User: The target is a WYL domain-containing protein from Siminovitchia: MKQVFERAAMSKGNVEIIYMSSNRQFTKRIIKVLSISNTVIQAYCYQKHSFRTFKIENVLSASPVPSIKSGSLR

The starting nanobody, numbered sequentially along its chain: QVQLVESGGGLVQAGGSLRLSCAASGRTSSILVYGWFRQAPGKERESVAAINVSNGRTHYADSVKGRFTISRDNSKNTVYLQMNSLKPEDTAVYYCAAVVDAPGNPLTLEEYWGQGTQVTVSS

All structures and outcomes discussed here come from computation, not measurement.

What do the binder substitutions G35A and R57G do?

Advisor: Predicted affinity falls. In CDR2, Arg57 rests against target Met1 and Leu60 and hydrogen-bonds to the backbone of Ile56 and Val59. Glycine keeps none of this, and Ala35 makes no lasting contact. The pose shifts, adding hydrogen bonds to target Ser61 and Ser63 but breaking binder Glu44's salt bridge with target Arg24.

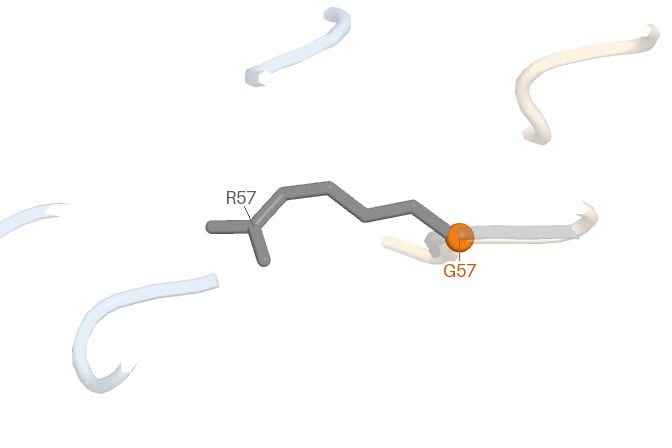
R57G, with the old binder overlaid on the new pose, the old side chain gray and the new residue orange; target residues, blue in close-ups, are too distant to draw. These views use one predicted model apiece and draw its polar contacts as dashes; the discussion ignores those that don't recur across predictions.

User: How about L32R with R57M?

Advisor: This candidate is a poorer predicted binder. In CDR1, Arg32 keeps leucine's contact with target Ile18 and gains a salt bridge to Glu16, but sits near the like-charged Lys28. Met57 still reaches target Met1, yet its side chain cannot donate arginine's hydrogen bonds. Either substitution could be responsible.

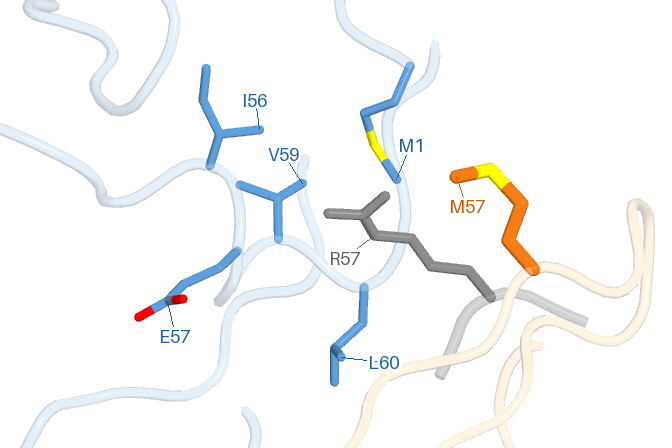
R57M with target Met1, Ile56, Glu57, Val59 and Leu60.

User: And L32I with V99T?

Advisor: The predicted effect is negative. Ile32 still meets target Ile18, and Thr99 in CDR3 still meets target Phe26, so the contacts offer no explanation. Threonine's hydroxyl may suit an aromatic neighbor less well than valine's methyl.

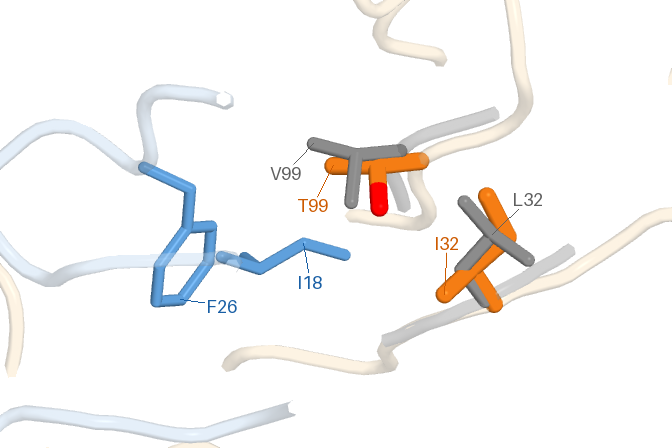
L32I and V99T with target Ile18 and Phe26.

User: What does R57W do alone?

Advisor: Predicted affinity falls sharply, and no reliable binding arrangement emerges. A rigid indole probably cannot copy arginine, whose flexible stem lies along nonpolar target side chains while its tip donates hydrogen bonds to the backbone.

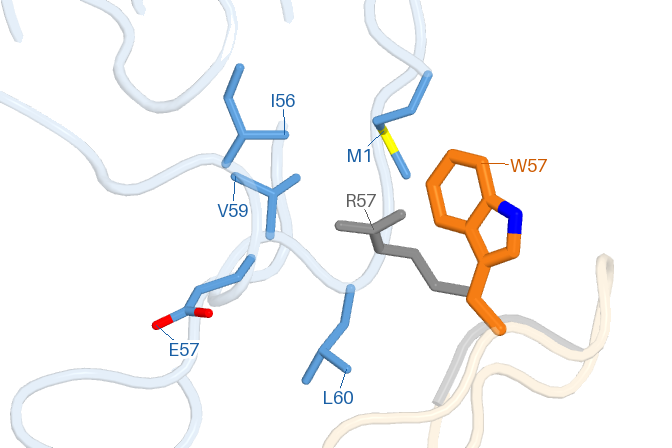
R57W, overlaid on the earlier pose, with target Met1, Ile56, Glu57, Val59 and Leu60.

User: What about N52I?

Advisor: It is predicted to destabilize the complex severely, leaving the binder's placement uncertain. Asn52 in CDR2 hydrogen-bonds to the backbone of target Leu60. Isoleucine is similar in size but nonpolar and branched, so it likely leaves that backbone group without a partner.

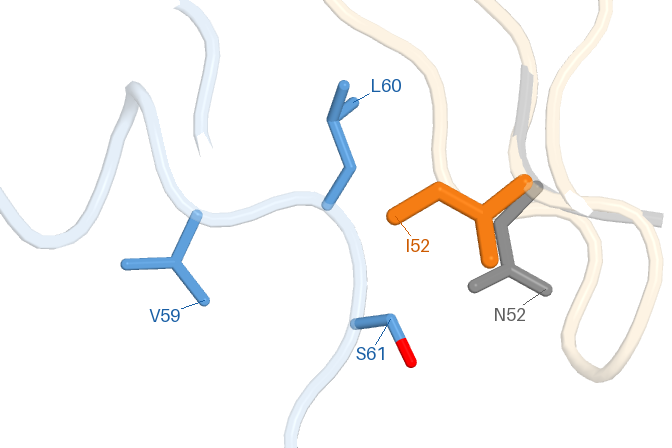
N52I, overlaid on the earlier pose, with target Val59, Leu60 and Ser61.

User: How do R57F and P106V fare?

Advisor: They are predicted to impair binding greatly, with no trustworthy pose. Phenylalanine cannot supply Arg57's hydrogen bonds. Pro106 in CDR3 bonds to target Lys28 through its backbone, which valine could also do, though removing the ring may loosen the loop.

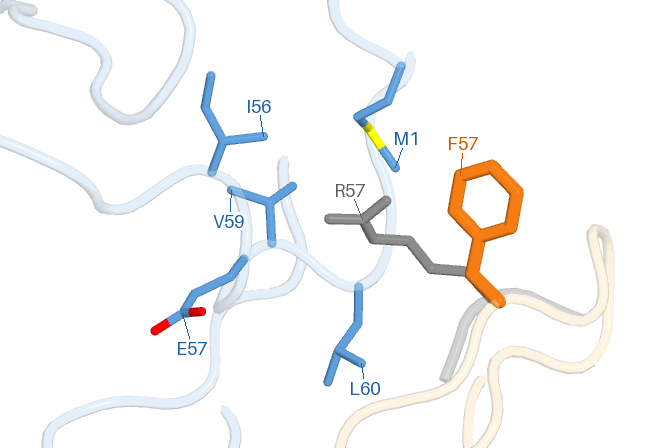
R57F, overlaid on the earlier pose, with target Met1, Ile56, Glu57, Val59 and Leu60.

User: Suppose we combine R57N, V99Y and L107F.

Advisor: That gives a much poorer predicted binder whose position is unresolved. Asparagine is polar but probably too short to replace Arg57. The new aromatic rings may also crowd CDR3, where Val99 meets target Phe26 and Leu107 meets target Ile30.

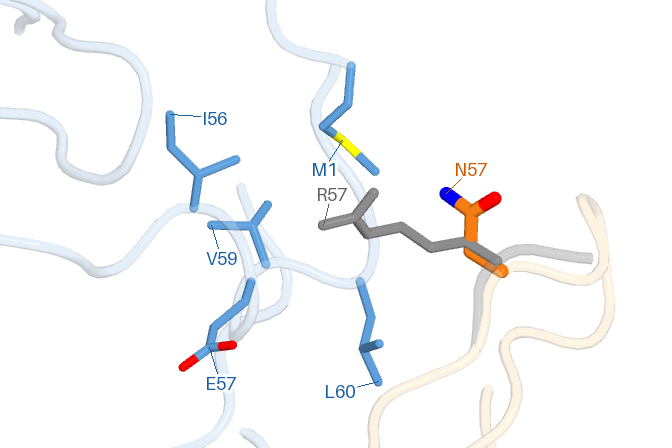
R57N with target Met1, Ile56, Glu57, Val59 and Leu60.

User: What happens with V33I and P106K?

Advisor: Predicted affinity rises, and this candidate becomes the reference. Like valine, Ile33 in CDR1 nestles against target Ile18, Phe26 and Leu60, and its extra carbon may fill that hydrophobic patch better. Lys106 preserves the backbone hydrogen bond to target Lys28, while binder Leu32 eases away from Ile18. Neither substitution can take sole credit.

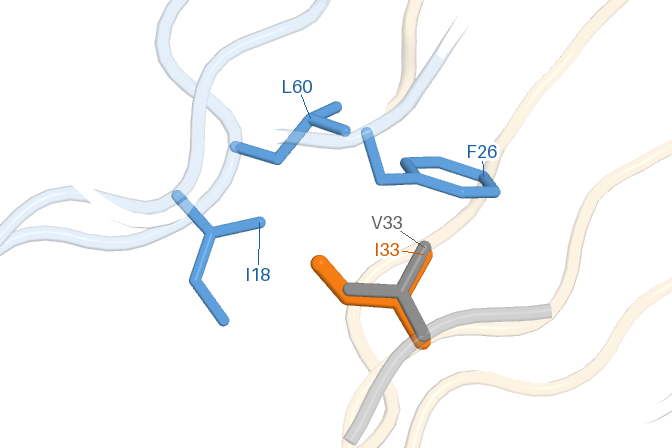
V33I with target Ile18, Phe26 and Leu60.

User: From there, what about I33A, K106P and L107Y?

Advisor: The predicted effect is strongly negative. Ala33 retains only target Phe26, giving up Ile18 and Leu60, and binder Ser47 loses its backbone pairing with target Asn23. Pro106 keeps the bond to target Lys28, and Tyr107 reaches Leu73 as well as Ile30. An underfilled patch around position 33 is a plausible cause.

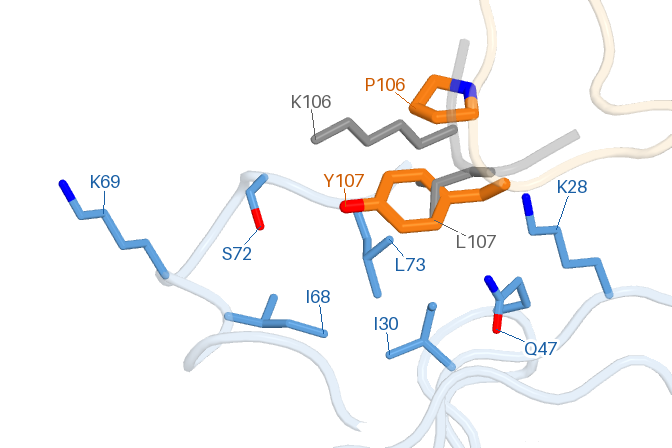
L107Y and K106P with target residues including Lys28, Ile30 and Leu73.

User: And R57L, H59K and L109F?

Advisor: Predicted affinity falls steeply, and the modelled arrangement is unreliable. Besides Arg57, this replaces His59, which touches target Met20, Asn58 and Leu60 and hydrogen-bonds to Asn58, and Leu109, which fits against target Ile18, Phe26, Thr27 and Lys28. Flexible lysine and bulkier phenylalanine may suit those sites poorly, but the effects cannot be separated.

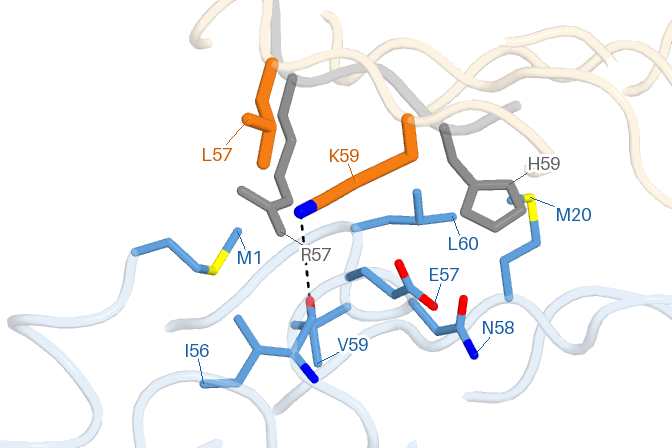
H59K and R57L with target residues including Met1, Met20, Asn58 and Leu60.

User: What does T108K do?

Advisor: It is predicted to improve binding, so it joins V33I and P106K in the reference. Thr108 in CDR3 only grazes target Lys28, and Lys108 has no persistent target partner, so the contacts leave the gain unexplained.

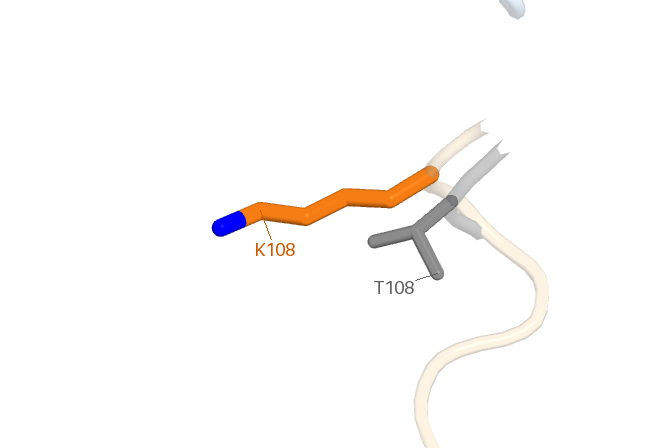
T108K, with no target residue near enough to draw.

User: How about G35N with R57I?

Advisor: The pair is predicted to destabilize the complex. Asn35 gains a contact with target Phe26, but binder Phe37 loses its own. Ile57 keeps only target Met1, forfeiting Leu60 and the backbone hydrogen bonds, which again suggests that nonpolar contact alone is insufficient here.

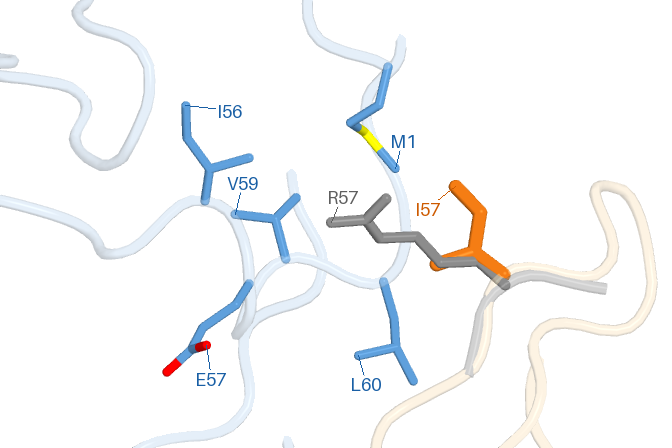
R57I with target Met1, Ile56, Glu57, Val59 and Leu60.

User: What comes of L32F and D101Y?

Advisor: This is a far poorer predicted binder, with no dependable pose. Tyrosine removes the negative charge that lets Asp101 in CDR3 form a salt bridge with target Lys28. Leu32 merely brushes target Ile18, but a larger ring there could contribute by crowding.

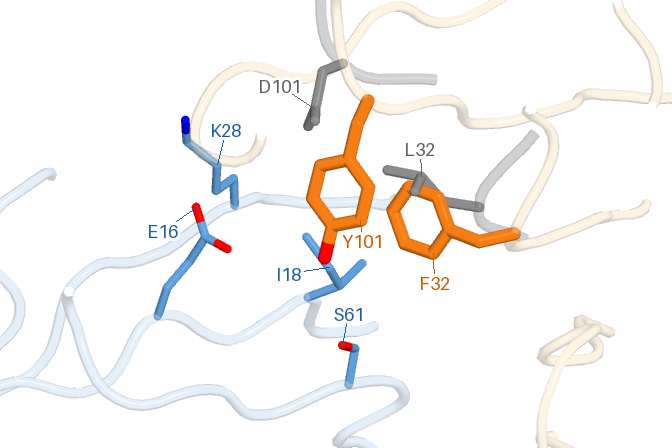
D101Y and L32F with target Glu16, Ile18, Lys28 and Ser61.

User: And N55P, K106R and L109G?

Advisor: They are predicted to impair binding severely, and the binder finds no convincing position. Glycine strips away the Leu109 side chain that covers target Ile18 and Phe26, a likely cost. Proline may distort CDR2 where Asn55 skims target Leu60, while Arg106 could in principle keep the backbone bond to target Lys28.

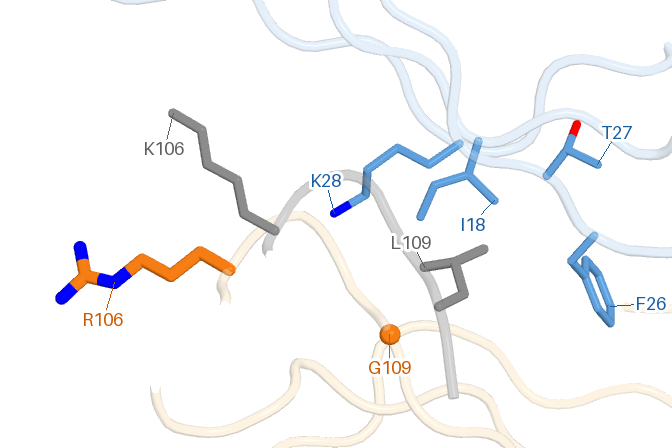
L109G and K106R, overlaid on the earlier pose, with target Ile18, Phe26, Thr27 and Lys28.

User: What about N105D?

Advisor: Predicted affinity is essentially unchanged, so the reference keeps Asn105. That CDR3 residue has no stable target contact, and aspartate only glances target Arg74, apparently too lightly for the opposite charges to matter.

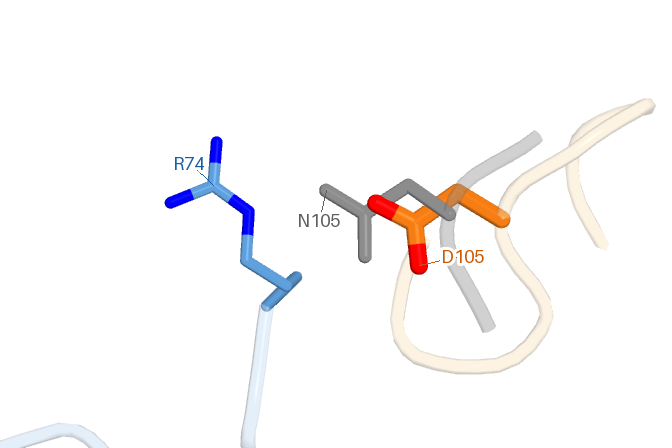
N105D with target Arg74.

User: How do N55S, P103E and E111T fare?

Advisor: The predicted effect is positive, and all three enter the reference. Asn55 and Glu111 make only faint contact with target Leu60 and Phe26, respectively, and Pro103 has no regular partner. None of their replacements engages the target consistently, and binder Ala50 loses contact with Leu60, so the contacts do not account for the improvement.

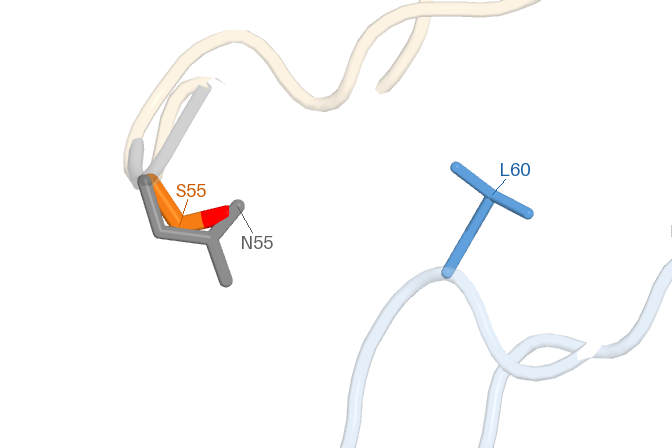
N55S with target Leu60.

User: Which design is best overall, and what does this target want?

Advisor: The best carries V33I, N55S, P103E, P106K, T108K and E111T. It is a much better predicted binder than the start, with a confidently modelled interface.

Its sequence is: QVQLVESGGGLVQAGGSLRLSCAASGRTSSILIYGWFRQAPGKERESVAAINVSSGRTHYADSVKGRFTISRDNSKNTVYLQMNSLKPEDTAVYYCAAVVDAEGNKLKLETYWGQGTQVTVSS

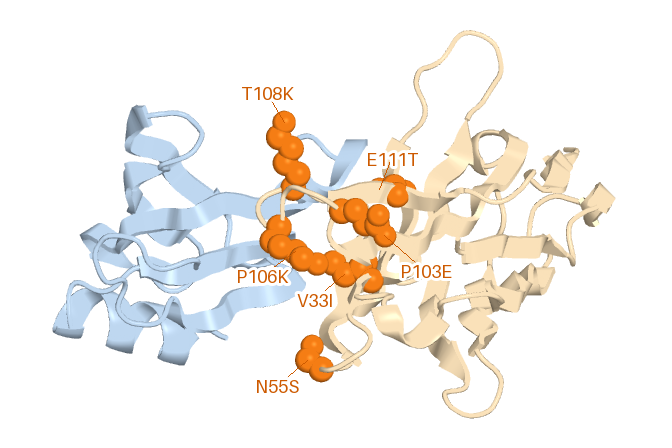
The final complex, with the target pale blue, the binder pale orange and side chains that differ from the start as orange spheres.

The predictions favor covering the target's hydrophobic Ile18, Phe26 and Leu60 with medium-sized aliphatic side chains: binder Ile33, Val99 and Leu109, with Leu107 on nearby Ile30. Around these, they favor keeping binder Arg57 and Asn52 to bond with the target backbone, His59 for target Asn58, and Asp101 for target Lys28. Position 106 bonds through its backbone and accommodates proline or lysine.

The framework also takes part in the model: binder Phe37 meets target Phe26, Ser47 pairs with target Asn23, and Glu44 and Lys65 form salt bridges with target Arg24 and Glu57, respectively.

The clearest things to avoid are replacing Arg57, which lowers predicted affinity in every candidate that tries it, and making position 52 nonpolar. Shrinking positions 33 or 109 and adding aromatic bulk at the interface also look unfavorable, though that evidence comes from combined substitutions. The predictions favor keeping the anchoring contacts, filling the hydrophobic patch modestly and varying loop positions at its edge.